Scientist: The target is a bacterial VapC family toxin from a type II toxin-antitoxin system: MRFLLDTHTLLWYDTAKALLSARVLALVRNRSHEVYVSSITAWELAIKWKLGRLPSARNLLEEYHSSLQVYGFLELPFSSVHALQASRYDQEHKDPFDRALAAQAQVEQLTLLSKDEVFDRFGVSRLW

The starting antibody Fv, with heavy (HC) and light (LC) chains each numbered sequentially, is: VH: QVQLQQPGAELVKPGASVKLSCKASGYTYTFRSMNWVKQRPGQGLEWIGNIFPGLGEINYNERFKSKATLTVDTSSSTAYMQLSSLTSDDSAVYYCARYNRYYGGMYYWGQGTLVTVSA VL: EIVMTQAAPSVPVTPGESVSISCRSSKSLLDEFGGTELYWFLQRPGQSPQLLIYRASNRASGVPDRFSGSGSGTAFTLRISRVEAEDVGVYYCLQGLSYEYTFGAGTKLELK

Colleague: All structures and binding effects here are predictions from modelled interfaces, not measurements.

Scientist: The first step is LC D31E/Y101Q. D31 touches target L54 and hydrogen-bonds to S56, while LC Y101 hydrogen-bonds to target R58. What happens?

Colleague: Predicted binding is stronger, making this the current lead. LC E31 lies along target L54, P55 and S56, bonding to both backbone and side chain of S56. LC Q101 has no lasting contact, but LC E37 gains a salt bridge to target R58. Glutamate's reach may help, though neither edit is isolated.

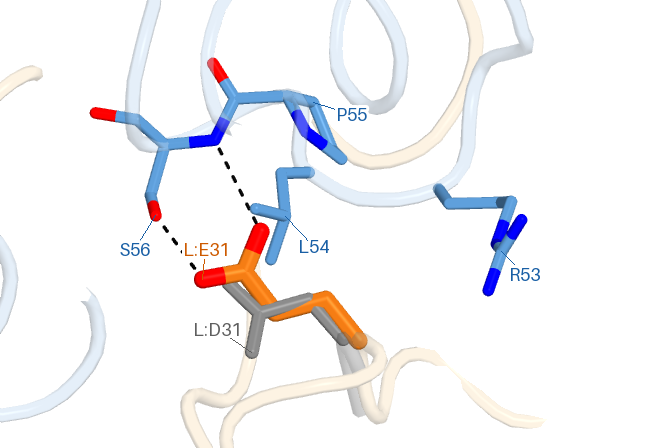
LC D31E, old side chain gray and new orange, with target R53, L54, P55 and S56 in blue. Each close-up shows one of several predicted models, with close polar atoms joined by dashes; the discussion ignores those that don't recur across predictions.

Scientist: What about HC Y29G/F31L? Neither residue has a steady partner in the current lead.

Colleague: Predicted binding is about the same, so the lead stays. Neither replacement finds a partner either, which probably explains the tolerance.

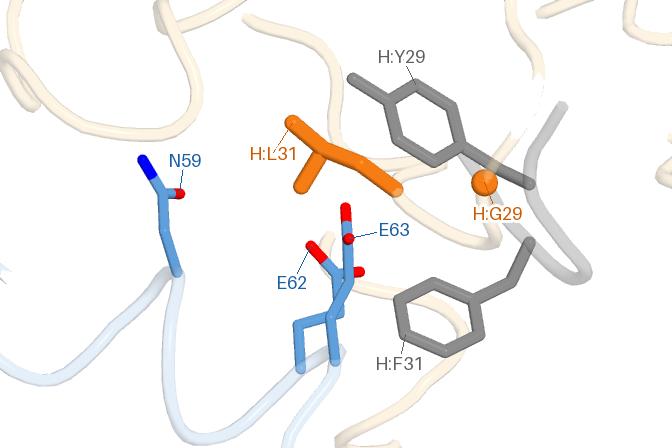
HC Y29G/F31L near target N59, E62 and E63, with the old binder overlaid on the new pose.

Scientist: And HC Y99N with LC E32D? The tyrosine rests on target R58 and N59; the glutamate forms salt bridges with target K48 and R53.

Colleague: That design is less likely to bind, by the model. HC N99 hydrogen-bonds to target N59 but leaves R58. LC D32 keeps both bridges, while LC E37 loses its own. Reduced contact around target R58 may be the cost.

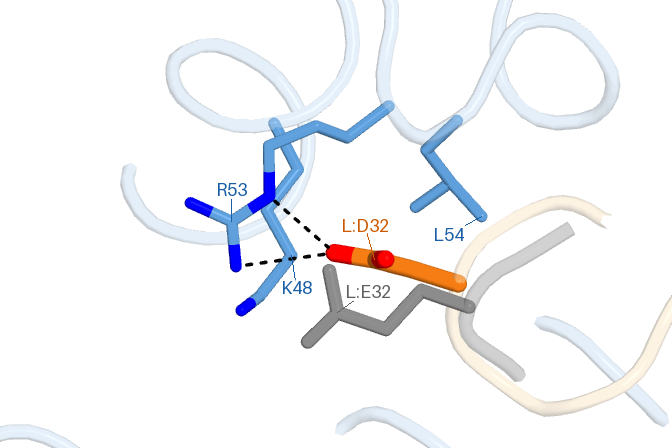
LC E32D with target K48, R53 and L54.

Scientist: HC F52 lies against target R58 and E62. How does F52D fare?

Colleague: Predicted binding is essentially unchanged, and the edit is not kept. Aspartate pairs with target R58 but sits near negatively charged E62, which loses two hydrogen bonds to the HC backbone. Gain and losses plausibly cancel.

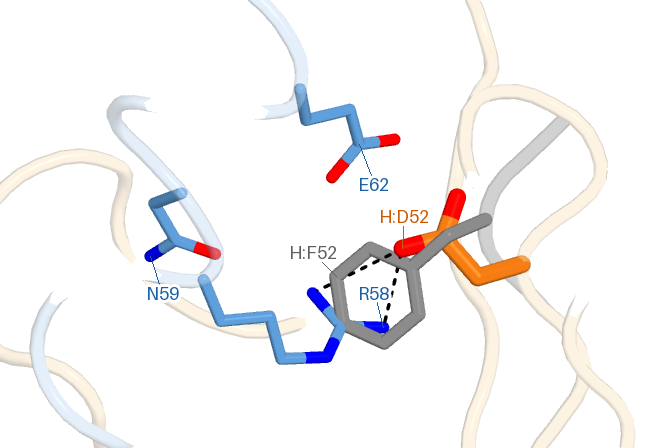
HC F52D with target R58, N59 and E62.

Scientist: Next is HC E57Y/Y102R. The glutamate touches target W49 and pairs with K50; the tyrosine contacts target Y71.

Colleague: Predicted binding is weaker. HC Y57 touches target W49 and K50 without a salt bridge, and HC R102 leaves target Y71 and lies near positively charged K17. Either change in charge could hurt.

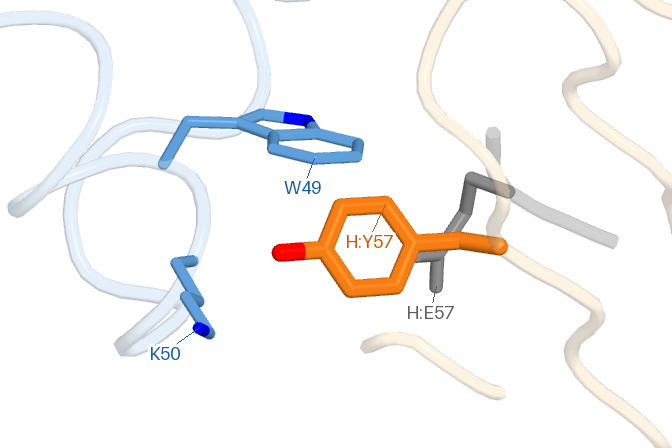
HC E57Y with target W49 and K50.

Scientist: What of HC P53K with LC F33L? The proline grazes target E62. The phenylalanine nestles among target T7, H8, L11 and L54, its backbone bonding to W12.

Colleague: The model makes binding far less likely. HC K53 gains a backbone bond to target E62, but LC L33 loses target T7 and W12. Leucine may underfill that largely nonpolar patch, although removing proline could also disturb the HC loop.

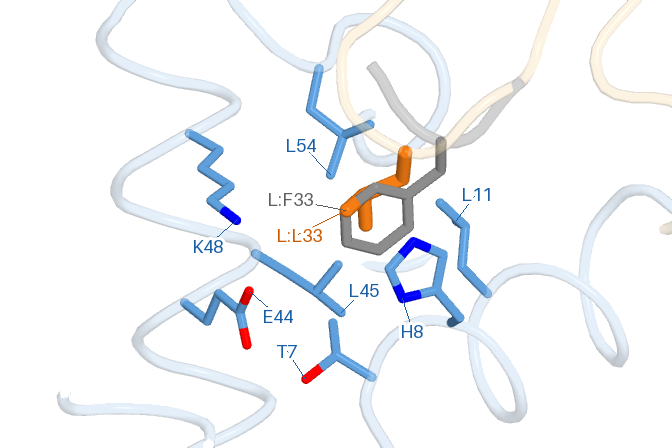
LC F33L with target residues including T7, H8, L11 and L54.

Scientist: HC Y102 sits against target Y71. What does Y102F do?

Colleague: It weakens predicted binding. The ring still meets target Y71 and adds V70, so the contacts don't explain the loss. The hydroxyl seems to matter.

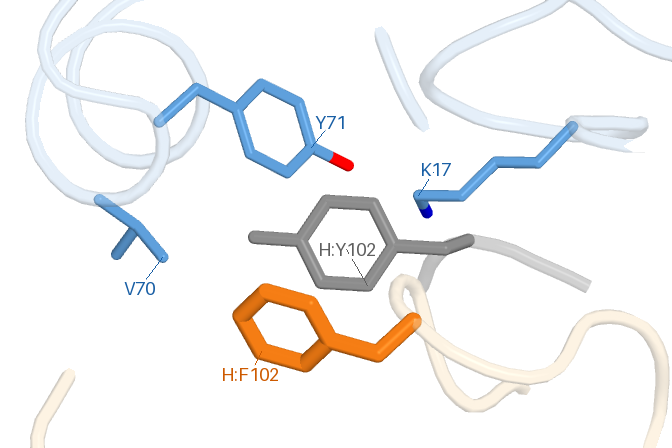
HC Y102F near target K17, V70 and Y71, with the old binder overlaid on the new pose.

Scientist: And LC G35I, where glycine has no lasting contact?

Colleague: Predicted binding is stronger, and this becomes the current lead. Isoleucine reaches target L11, A16 and S56, while HC Y102 and LC R55 gain hydrogen bonds to target T15. The branched hydrocarbon probably covers nonpolar surface that glycine leaves open.

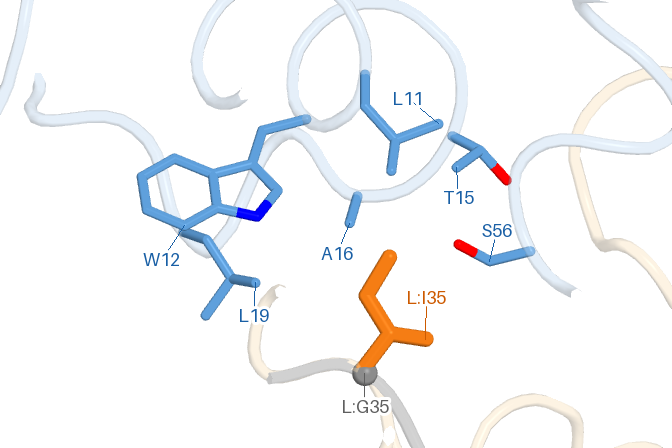
LC G35I with target L11, W12, T15, A16, L19 and S56.

Scientist: How about LC E31D/I35G? The glutamate spans target L54 to S56, and the isoleucine covers target L11, A16 and S56.

Colleague: Predicted binding is far weaker. LC D31 loses target P55 and the bond to the S56 backbone, and LC G35 holds nothing steadily. The drop suggests that LC Y101Q, the only edit left, cannot sustain the gains alone.

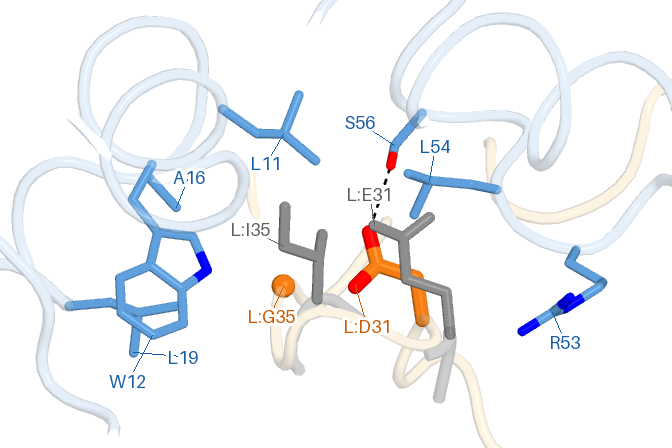
LC E31D/I35G with target residues including L11, A16, L54 and S56.

Scientist: Then LC E32W/Y99P. The glutamate pairs with target K48 and R53; the tyrosine leans on target W49 and bonds to the W49 and K50 backbones.

Colleague: By the model, this is less likely to bind. LC W32 touches target K48, R53 and L54 but cannot form salt bridges, and LC P99 only brushes target R58. Added bulk apparently fails to replace the lost polar contacts.

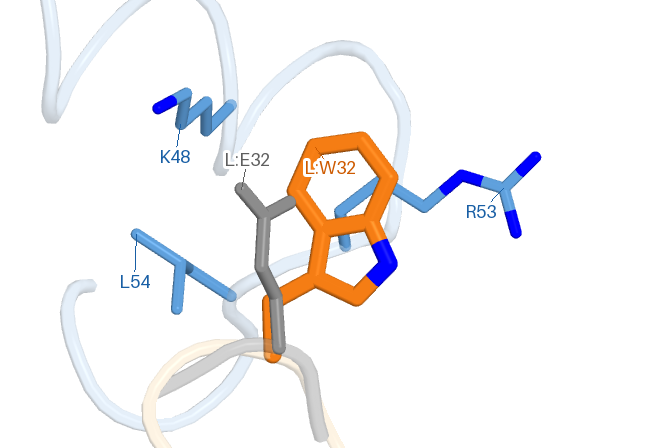
LC E32W with target K48, R53 and L54.

Scientist: What comes of HC Y103K with LC R55K? The tyrosine skims target T15, while the arginine hydrogen-bonds to its backbone and side chain.

Colleague: Binding is predicted to weaken. HC K103 has no stable partner, and LC K55 touches target T15 without either bond. Lysine may not reproduce arginine's spread of donors, though either edit could be responsible.

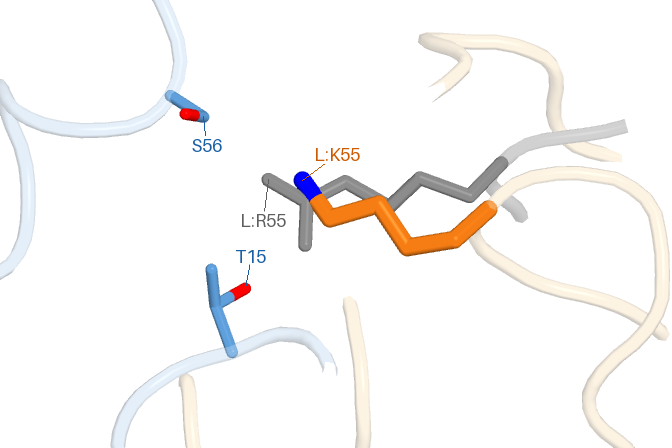
LC R55K with target T15 and S56.

Scientist: HC Y102 now contacts target Y71 and bonds through its backbone to T15. What about Y102N?

Colleague: Predicted binding is weaker. Asparagine loses both contacts and only grazes target D14, T15 and K17. With phenylalanine also falling short, the position appears to favor ring and hydroxyl together.

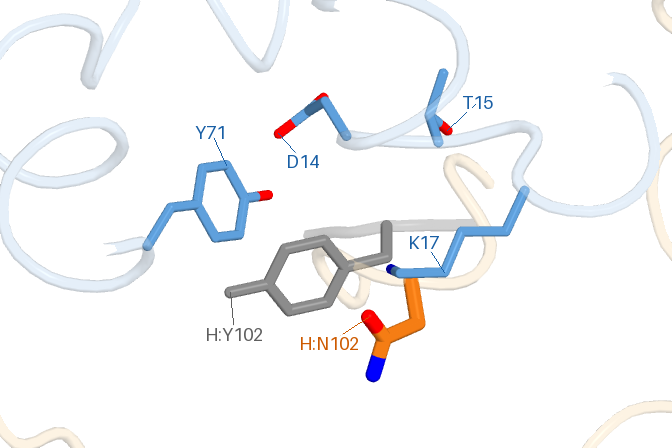
HC Y102N with target D14, T15, K17 and Y71.

Scientist: And HC F31N with LC E31L? In the current lead, the phenylalanine touches target N59, E62 and E63, and the glutamate hydrogen-bonds to target S56.

Colleague: That pair is far less likely to bind, by the model. HC N31 holds only target E63, adding a backbone bond, and LC L31 retains only target P55. Leucine's side chain cannot hydrogen-bond, a likely cost, but the missing ring may contribute.

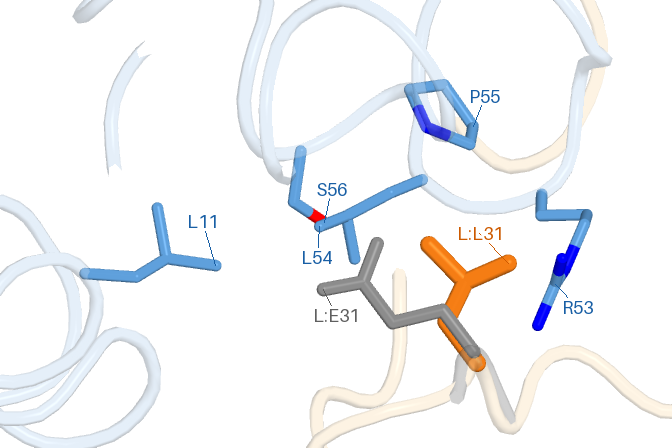
LC E31L with target L11, R53, L54, P55 and S56.

Scientist: This step joins HC Y99V and LC F33M. The tyrosine rests on target R58, and the phenylalanine on target T7, H8, L11 and L54.

Colleague: Predicted binding is much weaker. HC V99 leaves target R58 and scarcely reaches N59, while LC M33 keeps the ring's partners. Lost HC contacts may explain it, or flexible methionine may fit less snugly.

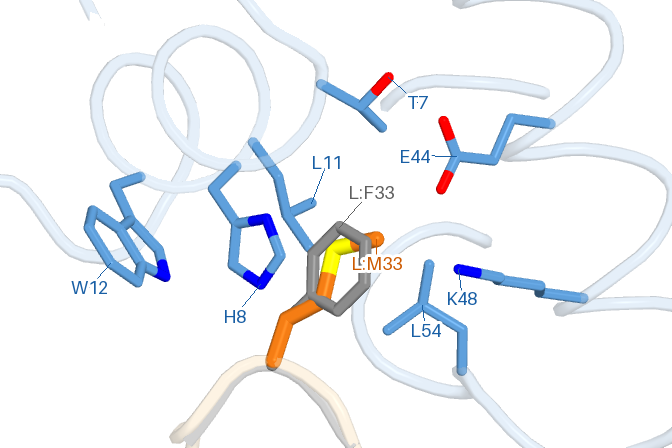
LC F33M with target residues including T7, H8, L11, W12 and L54.

Scientist: The backbone of HC G104 hydrogen-bonds to target R58. What does G104Q give?

Colleague: Weaker predicted binding. Glutamine makes no steady contact, and nearby HC Y99 and N100 lose their holds on target R58 and N59. The loop probably needs glycine's small size or flexibility.

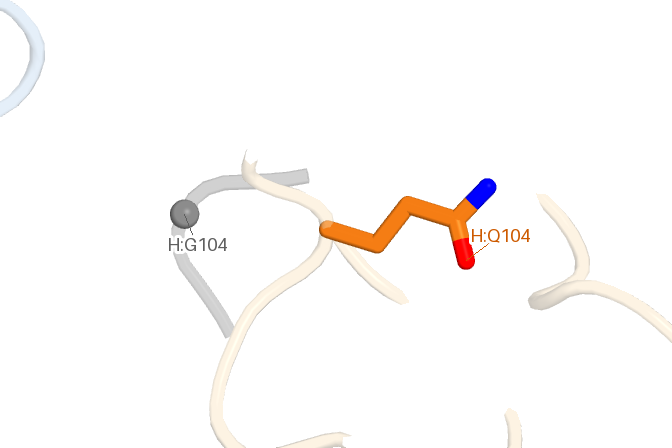
HC G104Q, with the old binder overlaid on the new pose and no target residue close enough to draw.

Scientist: Which design is best overall?

Colleague: The one carrying LC D31E/G35I/Y101Q, with a confidently modelled interface and far stronger predicted binding than the start: VH: QVQLQQPGAELVKPGASVKLSCKASGYTYTFRSMNWVKQRPGQGLEWIGNIFPGLGEINYNERFKSKATLTVDTSSSTAYMQLSSLTSDDSAVYYCARYNRYYGGMYYWGQGTLVTVSA VL: EIVMTQAAPSVPVTPGESVSISCRSSKSLLEEFGITELYWFLQRPGQSPQLLIYRASNRASGVPDRFSGSGSGTAFTLRISRVEAEDVGVYYCLQGLSYEQTFGAGTKLELK

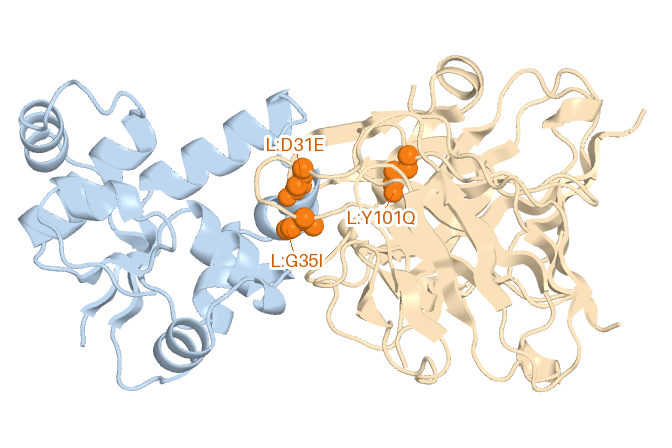
The final complex, target pale blue and binder pale orange, with changed side chains as orange spheres.

Scientist: So what does this target want from a binder?

Colleague: The predictions most clearly favor a hydrophobic side chain, here isoleucine, at LC 35 against target L11 and A16. Single edits also support tyrosine at HC 102 beside target Y71, and glycine at HC 104 by target R58.

Paired edits give less certain guidance. On the LC, they favor E31 reaching target S56, E32 pairing with target K48 and R53, aromatic F33 against target L11 and L54, R55 bonding to target T15, and Y99 at target W49. On the HC, they favor acidic E57 by target K50 and aromatic Y99 on target R58.

The predictions argue against shrinking those rings or trading hydrogen bonds and salt bridges for bulk. Check a new charge's neighbors too: at HC 52, a salt bridge beside a like charge brings no predicted gain.